An aspartate sits in the middle of a mostly helical site on the ectodysplasin-A receptor-associated adapter protein of neognath birds, with lysines and a phenylalanine nearby. The binder facing it is a nanobody, numbered sequentially along its chain, as is the target. All structures and binding outcomes here are computed, and none has been measured.

Target sequence: MVFTADLKKTCKENVTCSLCLFRAPTISDMLNDEDLLYTVRLKLDPCHPTVKNWRNLASKWGMTYDELCFLEQKPQSPTLEFLLRNSDRTVEQLIDLCKFYKRIDVVKVLLKWVEEEWPKRGNRTYQNDF

Starting nanobody: EVQLQASGGGLVQPGGSLRLSCAASGITLSSYTNSWYRQAPGKQREVVATIDRLGGPLYQDSVEGRFTISRDMAKNTVYLQMNSLKPEDTAVYFCNADSILRLEDDYWGQGTQVTVSS

Here is the predicted structure of the unmutated complex.
């Protein structure tokens, strides 16, 4: 989520927008929600011939072929490892990446979480500028 | 009213170059994720390149290294520089501005035809 002057045009004029009142969630914040993480892992871990998954996302964010092969051999979720290695990025950046690969199913899950769950977990921002 | 106006298409020989422009009014493009899409005859519209609000680009594999997306904030315009064009790049190209706040709240430009033919 973005708290710039330009974002003001995307919120309703006479209604306080909850997205404007909270700091932008990071992937680290996402990882603290086990139910969200479970859902995202189920959607991105499977390998299909025509559907993009964690491997495509990780490669686009700079993971090398050797790193992809290493994660694929691990007994743990490669999506989890991908998210852990990118935990300082925002959920907004992840949404954009998922849209790029046409993973609208993942986008919907993430948008719902940002709108409904993140406000319950995140601290309200007084628009502090650090 | 929001308007995105795409231009710069045309007919070019293989190996040639074109620069597409998408000028915006009614919004500030840098507050959005901006994308170029293309649609070839008989195919689904597909994303070609995206530039996020921080200026980070993403490219479809088939165009990476040949196409460059950029943004001029002073002109409120996003560009797609297309080099080493191939016949398979022939399509109508569309620009898009997307707020991630809502799934269906996209702004689209009119298409501009790019034809790569000898």
């Amino acid at each position: 989520m973005v708290f710039t002057a330009d974002l003001k045009k995307t919120c309703k004029e006479n209604v306080t927008c909850s997205l404007c009142l909270f700091r932008a969630p990071t992937i680290s914040d996402m990882l603290n929600d086990e139910d969200l993480l479970y859902t995202v892992r189920l959607k991105l871990d499977p390998c299909h011939p025509t559907v993009k998954n964690w491997r495509n996302l990780a490669s686009k964010w700079g993971m090398t072929y050797d790193e992809l092969c290493f994660l694929e051999q691990k007994p743990q979720s490669p999506t989890l490892e991908f998210l852990l290695r990118n935990s300082d990025r925002t959920v907004e950046q992840l949404i954009d990446l998922c849209k790029f690969y046409k993973r609208i199913d993942v986008v919907k899950v993430l948008l719902k979480w940002v709108e409904e769950e993140w406000p319950k977990r995140g601290n309200r921002t007084y628009q502090n500028d650090f | 009213e929001v308007q995105l106006q795409a231009s710069g298409g045309g007919l070019v020989q293989p190996g040639g170059s074109l620069r597409l422009s998408c000028a915006a009014s009614g919004i500030t493009l840098s507050s959005y994720t901006n994308s170029w899409y293309r649609q070839a005859p008989g195919k689904q519209r597909e994303v070609v390149a995206t530039i996020d609000r921080l200026g980070g680009p993403l490219y479809q594999d088939s165009v990476e290294g040949r196409f460059t997306i950029s943004r001029d904030m002073a002109k409120n315009t996003v560009y797609l520089q297309m080099n080493s064009l191939k016949p398979e790049d022939t399509a109508v190209y569309f620009c898009n501005a997307d707020s991630i706040l809502r799934l269906e709240d996209d702004y689209w430009g009119q298409g501009t035809q790019v034809t790569v033919s000898s």

Each candidate makes replacements in the best design so far, and they are carried forward only if predicted binding improves.

## Candidate 1: D52I

The binder's Asp52, in CDR2, grazes the target's Gln93 and Asp96. Is D52I predicted to give a stronger binder, a weaker one, or no change?

A much weaker one, with no reliable pose. Removing an acid beside another acid sounds helpful, but a branched hydrocarbon may suit this polar spot poorly.

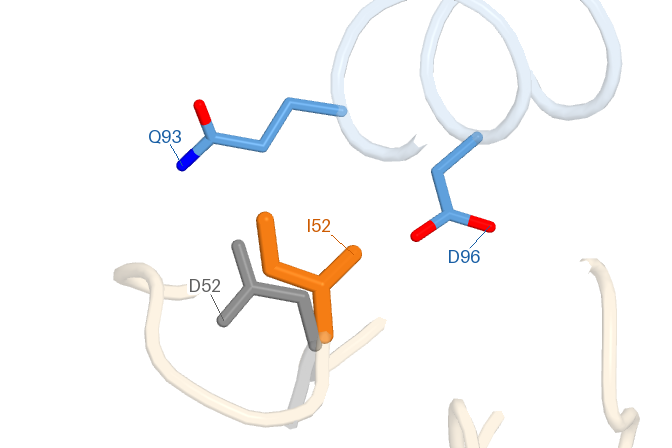
D52I laid onto the earlier pose, with the old side chain gray, the new one orange, and target Gln93 and Asp96 blue. Throughout, dashed lines are the polar contacts of just the one model drawn; the text goes by what most predictions agree on, which may be fewer bonds.

## Candidate 2: L58I

Leu58 in CDR2 rests against the target's Lys60, Leu97 and Phe100. What is the likely effect of L58I?

Likely a loss in binding, and the pose becomes uncertain. Isoleucine is just as hydrophobic, so its branch close to the backbone may be what fits badly.

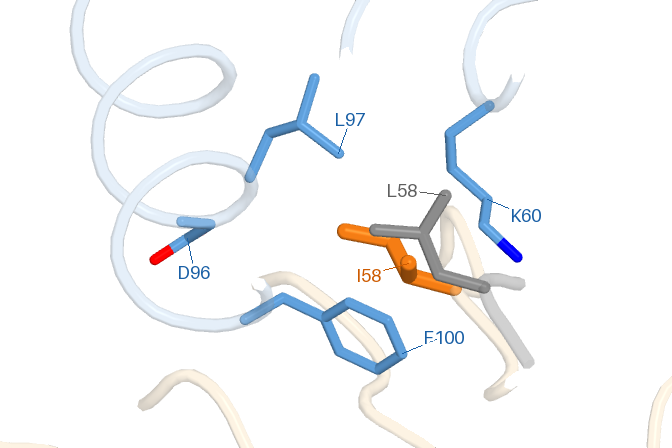
L58I with target Lys60, Asp96, Leu97 and Phe100.

## Candidate 3: T33E/Y59G

Thr33 in CDR1 touches and hydrogen-bonds to the target's Asp96, while Tyr59 in CDR2 makes a backbone hydrogen bond with the target's Lys60. What does T33E/Y59G do to predicted binding?

It weakens it sharply, leaving no dependable pose. Glutamate could repel Asp96 and glycine could loosen the backbone, but their effects cannot be separated.

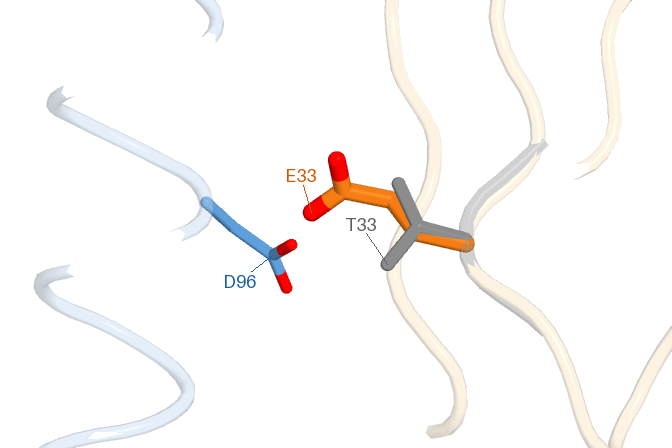
T33E laid onto the earlier pose beside target Asp96.

## Candidate 4: L58M/I100L

Leu58 meets the target's Lys60, Leu97 and Phe100, and Ile100 in CDR3 lies against its Glu92 and Ile95. Does L58M/I100L favour or disfavour binding in the model?

It does neither. Met58 trades Lys60 for Asp96, and Leu100 keeps Glu92 but loses Ile95. Both may be tolerated, or a gain may cancel a loss.

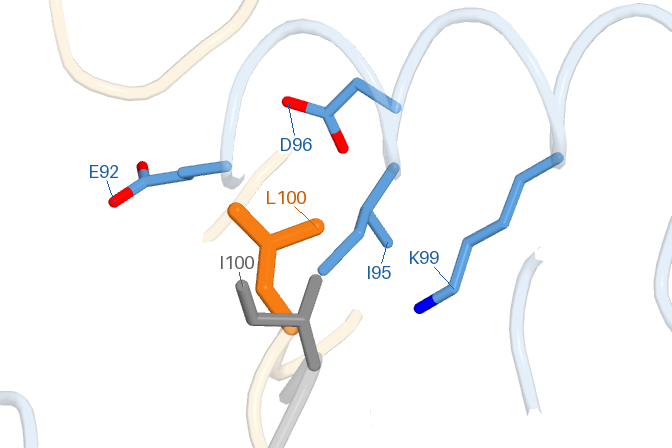
I100L with target Glu92, Ile95, Asp96 and Lys99.

## Candidate 5: R53Y/L58M

Arg53 in CDR2 leans on the target's Glu92 and forms a salt bridge with it, while Leu58 covers the patch around the target's Phe100. Is predicted binding lost with R53Y/L58M?

Yes, it declines steeply, and no trustworthy pose emerges. Methionine was tolerated in the previous pair, so suspicion falls on tyrosine, which cannot supply arginine's positive charge.

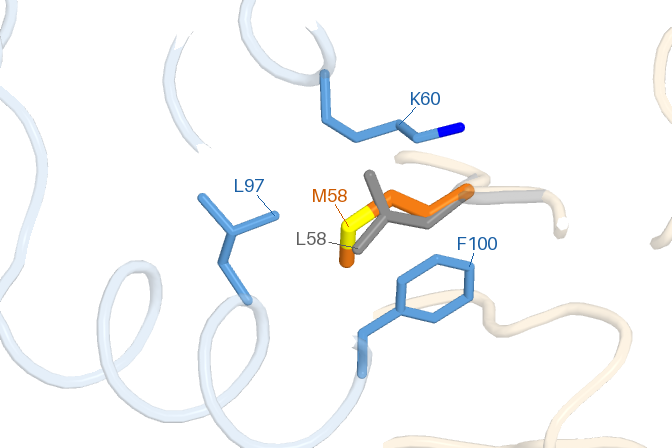
L58M laid onto the earlier pose near target Lys60, Leu97 and Phe100.

## Candidate 6: T28I/I100T

Thr28 in CDR1 has no stable contact, and Ile100 touches the target's Glu92 and Ile95. Does T28I/I100T improve predicted binding?

Yes, and both replacements are carried forward. Ile28 only brushes the target's Lys9. Thr100 keeps the old contacts, touches and hydrogen-bonds to Asp96, and adds a backbone hydrogen bond with Lys99. A small, branched side chain with a hydroxyl plausibly suits this partly polar surface, though neither replacement is tested alone.

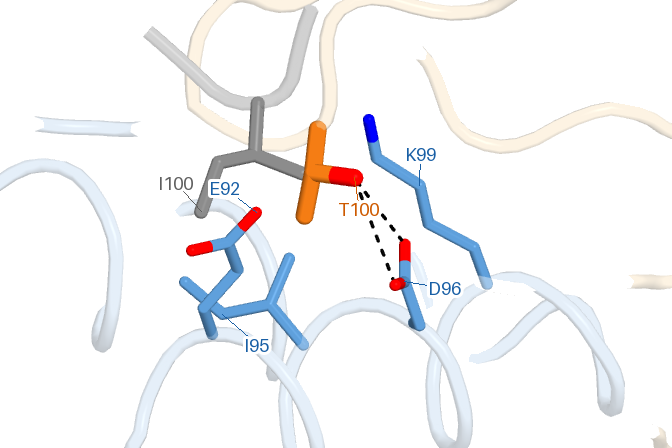
I100T with target Glu92, Ile95, Asp96 and Lys99.

## Candidate 7: D52I

In the updated design, Asp52 still skims the target's Gln93 and Asp96. Is D52I now predicted to be stronger, weaker or unchanged?

Far weaker, again without a reliable pose. Such light contacts do not explain so large a loss.

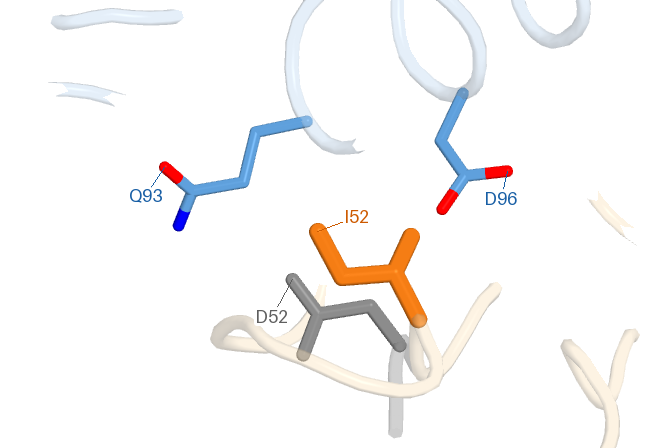
D52I near target Gln93 and Asp96.

## Candidate 8: S31L/E104G

Neither Ser31 in CDR1 nor Glu104 in CDR3 holds a steady contact with the target. What is the likely effect of S31L/E104G?

Likely a large loss in binding, with the pose unresolved. Contacts offer no explanation, though added bulk or a more flexible backbone could disturb the loops.

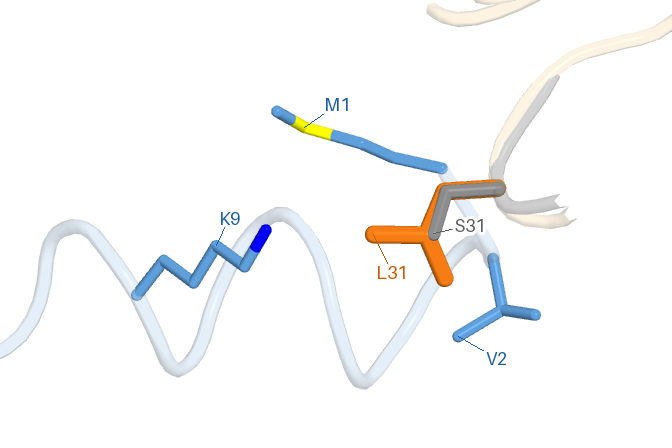
S31L laid onto the earlier pose near target Met1, Val2 and Lys9.

## Candidate 9: T50V/T100D

Thr50 in CDR2 grazes the target's Phe100. The binder's Thr100 touches the target's Glu92, Ile95 and Asp96, hydrogen-bonding to Asp96 and, through backbone, to Lys99. What does T50V/T100D do to modelled binding?

It weakens it greatly, and no credible pose remains. Aspartate would replace a hydrogen-bond donor with a negative charge between acids, a likely cause, although valine may contribute.

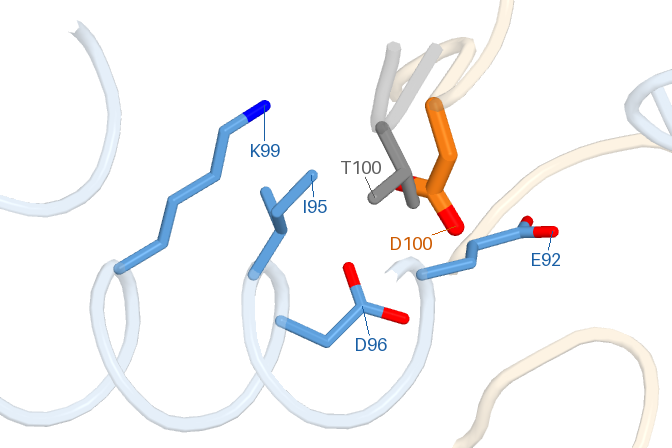
T100D laid onto the earlier pose among target Glu92, Ile95, Asp96 and Lys99.

## Candidate 10: T33D/Y59I

Thr33 hydrogen-bonds to the target's Asp96, and Tyr59 has its backbone bond with the target's Lys60. Does T33D/Y59I favour or disfavour predicted binding?

It strongly disfavours it, and the pose is uncertain. Both acids tried at position 33 accompany large losses, consistent with repulsion from Asp96, but Tyr59 changes each time too.

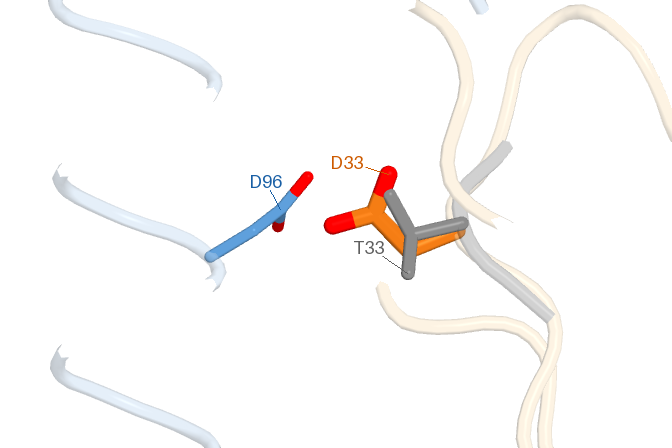
T33D laid onto the earlier pose beside target Asp96.

## Candidate 11: L58M

Leu58 still lies against the target's Lys60, Leu97 and Phe100. Is predicted binding lost with L58M alone?

No, it is gained, and Met58 joins the best design so far. It keeps all of leucine's partners and also reaches Asp96. A flexible, unbranched chain seems to follow this surface better than leucine or isoleucine, although the earlier pairs show that it does not guarantee a gain.

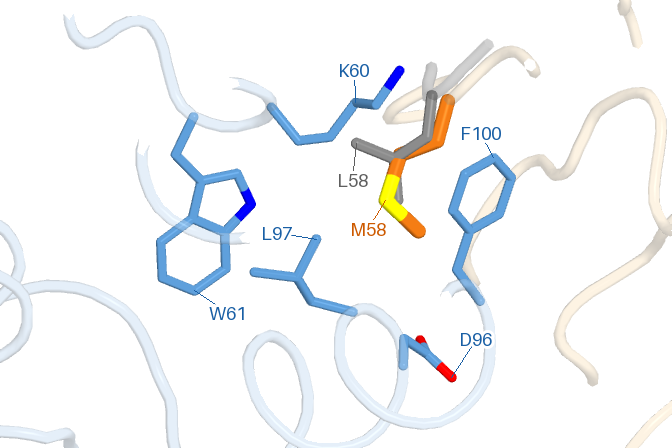
L58M with target Lys60, Trp61, Asp96, Leu97 and Phe100.

## Candidate 12: D52I

Asp52 now sits close to the like charge of the target's Asp96. Does D52I improve predicted binding here?

No, it makes it far worse, and the model settles on no clear pose. Any relief from repulsion is apparently outweighed, perhaps because aspartate helps shape CDR2.

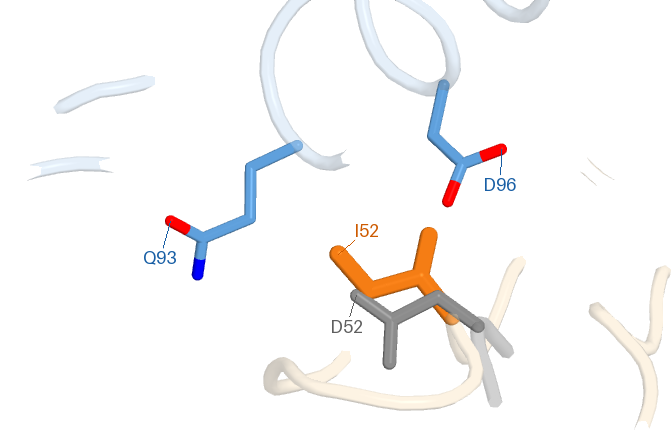
D52I near target Gln93 and Asp96.

## Candidate 13: T50I/D98N

Thr50 lightly touches the target's Phe100. Asp98 in CDR3 forms a salt bridge with the target's Lys99, while lying near its Asp96. Is T50I/D98N predicted to be a stronger binder, a weaker one, or no different?

A weaker one. Ile50 only brushes Asp96 and Phe100, and Asn98 holds Lys99 by a neutral hydrogen bond. The salt bridge may be worth more than the repulsion it brings, though isoleucine could share the blame.

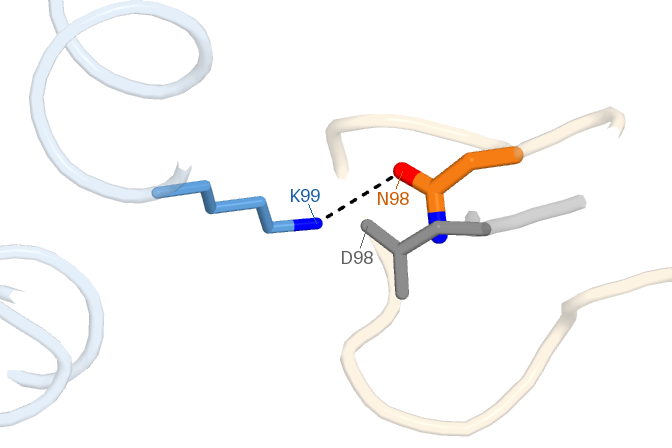
D98N beside target Lys99.

## Candidate 14: S99N/D106E

In CDR3, Ser99 grazes the target's Lys99 and Asp106 has no lasting contact. What is the likely effect of S99N/D106E?

Likely a gain in binding, so both are kept. Asn99 makes a backbone hydrogen bond with Lys99, as does the binder's unchanged Arg102, while Glu106 still has no steady partner. The loop may settle better around the lysine, through either replacement or both.

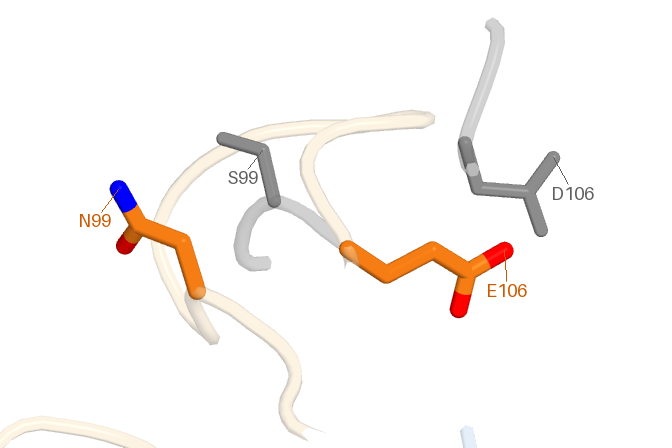
S99N/D106E, with no target residue close enough to be drawn.

## Candidate 15: L54N/R102K

Leu54 in CDR2 skims the target's Gln93, and Arg102 has its backbone bond with the target's Lys99. What does L54N/R102K do to predicted binding?

Nothing notable, so the pair is not kept. Asn54 still skims Gln93 and Lys102 retains the bond, which presumably depends little on the side chain. Elsewhere, Thr50 loses the packing it now has against the target's Phe100.

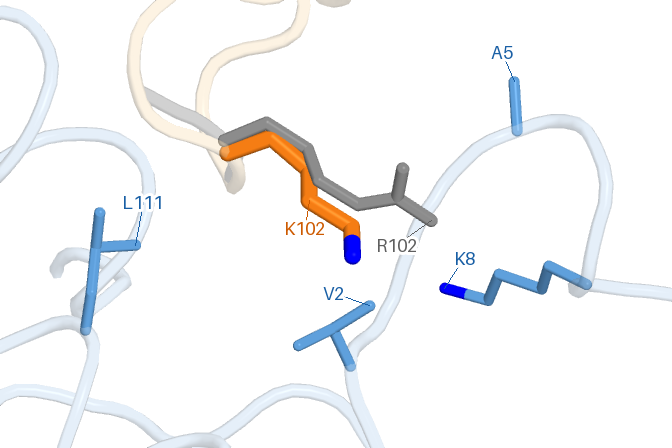
R102K near target Val2, Ala5, Lys8 and Leu111.

## Candidate 16: D52I/R102K

Asp52 remains near the target's Asp96, and Arg102 remains bonded through backbone to the target's Lys99. Does D52I/R102K favour or disfavour computed binding?

It disfavours it. This time a pose holds, with Ile52 against Gln93 and Asp96 and Lys102 keeping the backbone bond. Given the earlier candidates, isoleucine is the likelier cause.

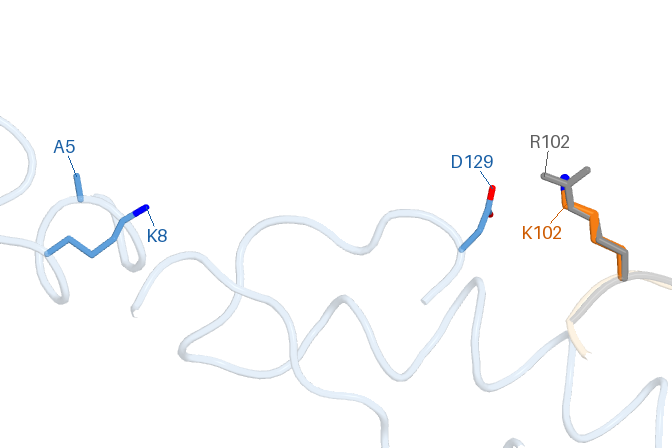
R102K near target Ala5, Lys8 and Asp129.

## Candidate 17: D52I

The binder's Asp52 faces the negative charge of the target's Asp96 as before. Is predicted binding lost with D52I alone in this design?

Yes, it declines. Ile52 presses against Asp96, while Met58 loses its contact there. Hydrocarbon is probably a poor neighbour for this carboxylate, and the added contact brings no net benefit.

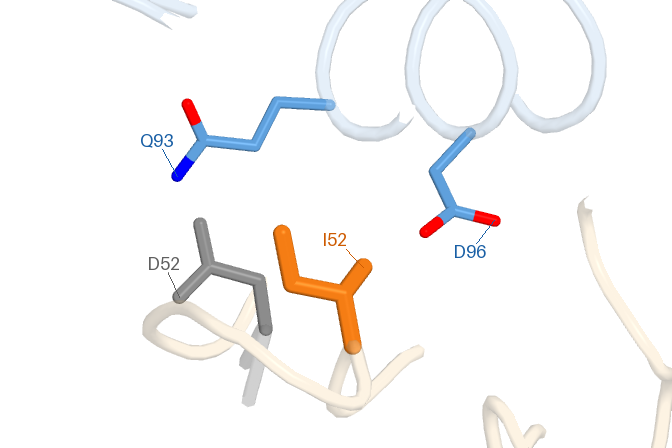
D52I near target Gln93 and Asp96.

## What the target wants

The best design overall is candidate 14, carrying T28I/L58M/S99N/I100T/D106E. It is predicted to bind far better than the start, with a confidently modelled interface.

Final nanobody: EVQLQASGGGLVQPGGSLRLSCAASGIILSSYTNSWYRQAPGKQREVVATIDRLGGPMYQDSVEGRFTISRDMAKNTVYLQMNSLKPEDTAVYFCNADNTLRLEDEYWGQGTQVTVSS

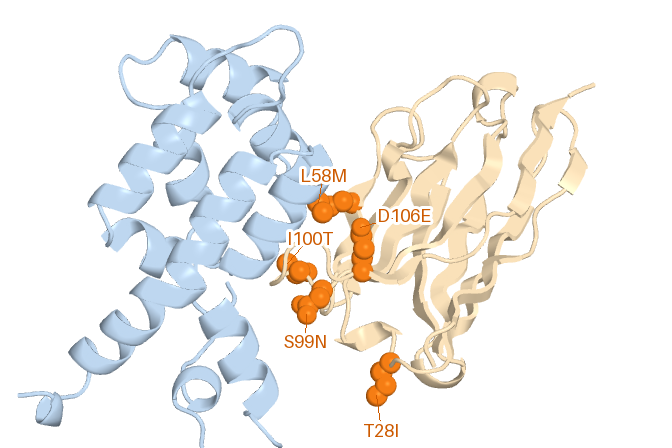
The final complex, with the target pale blue, the binder pale orange, and side chains that differ from the start as orange spheres.

The predictions favor small hydroxyl side chains at binder positions 33 and 100, hydrogen-bonding to the target's Asp96. They favor flexible methionine at 58, which joins the binder's Val47 and Thr50 against the target's Phe100.

Around this centre, the modelled interface pairs opposite charges: binder Arg53 with target Glu92, and binder Asp98 with target Lys99. CDR3 also holds Lys99 through backbone hydrogen bonds at 99, 100 and 102. Other contacts are present but never tested by replacement: binder Asp61 and Glu64 form salt bridges with target Lys60, and binder Leu101 and Leu103 cover target Leu111.

The predictions argue most directly against isoleucine at 58 or at 52, where aspartate fares better despite the neighbouring acid. With less certainty, since these changes come in pairs, they also argue against acids at 33 or 100 and against giving up the charge at 53 or 98.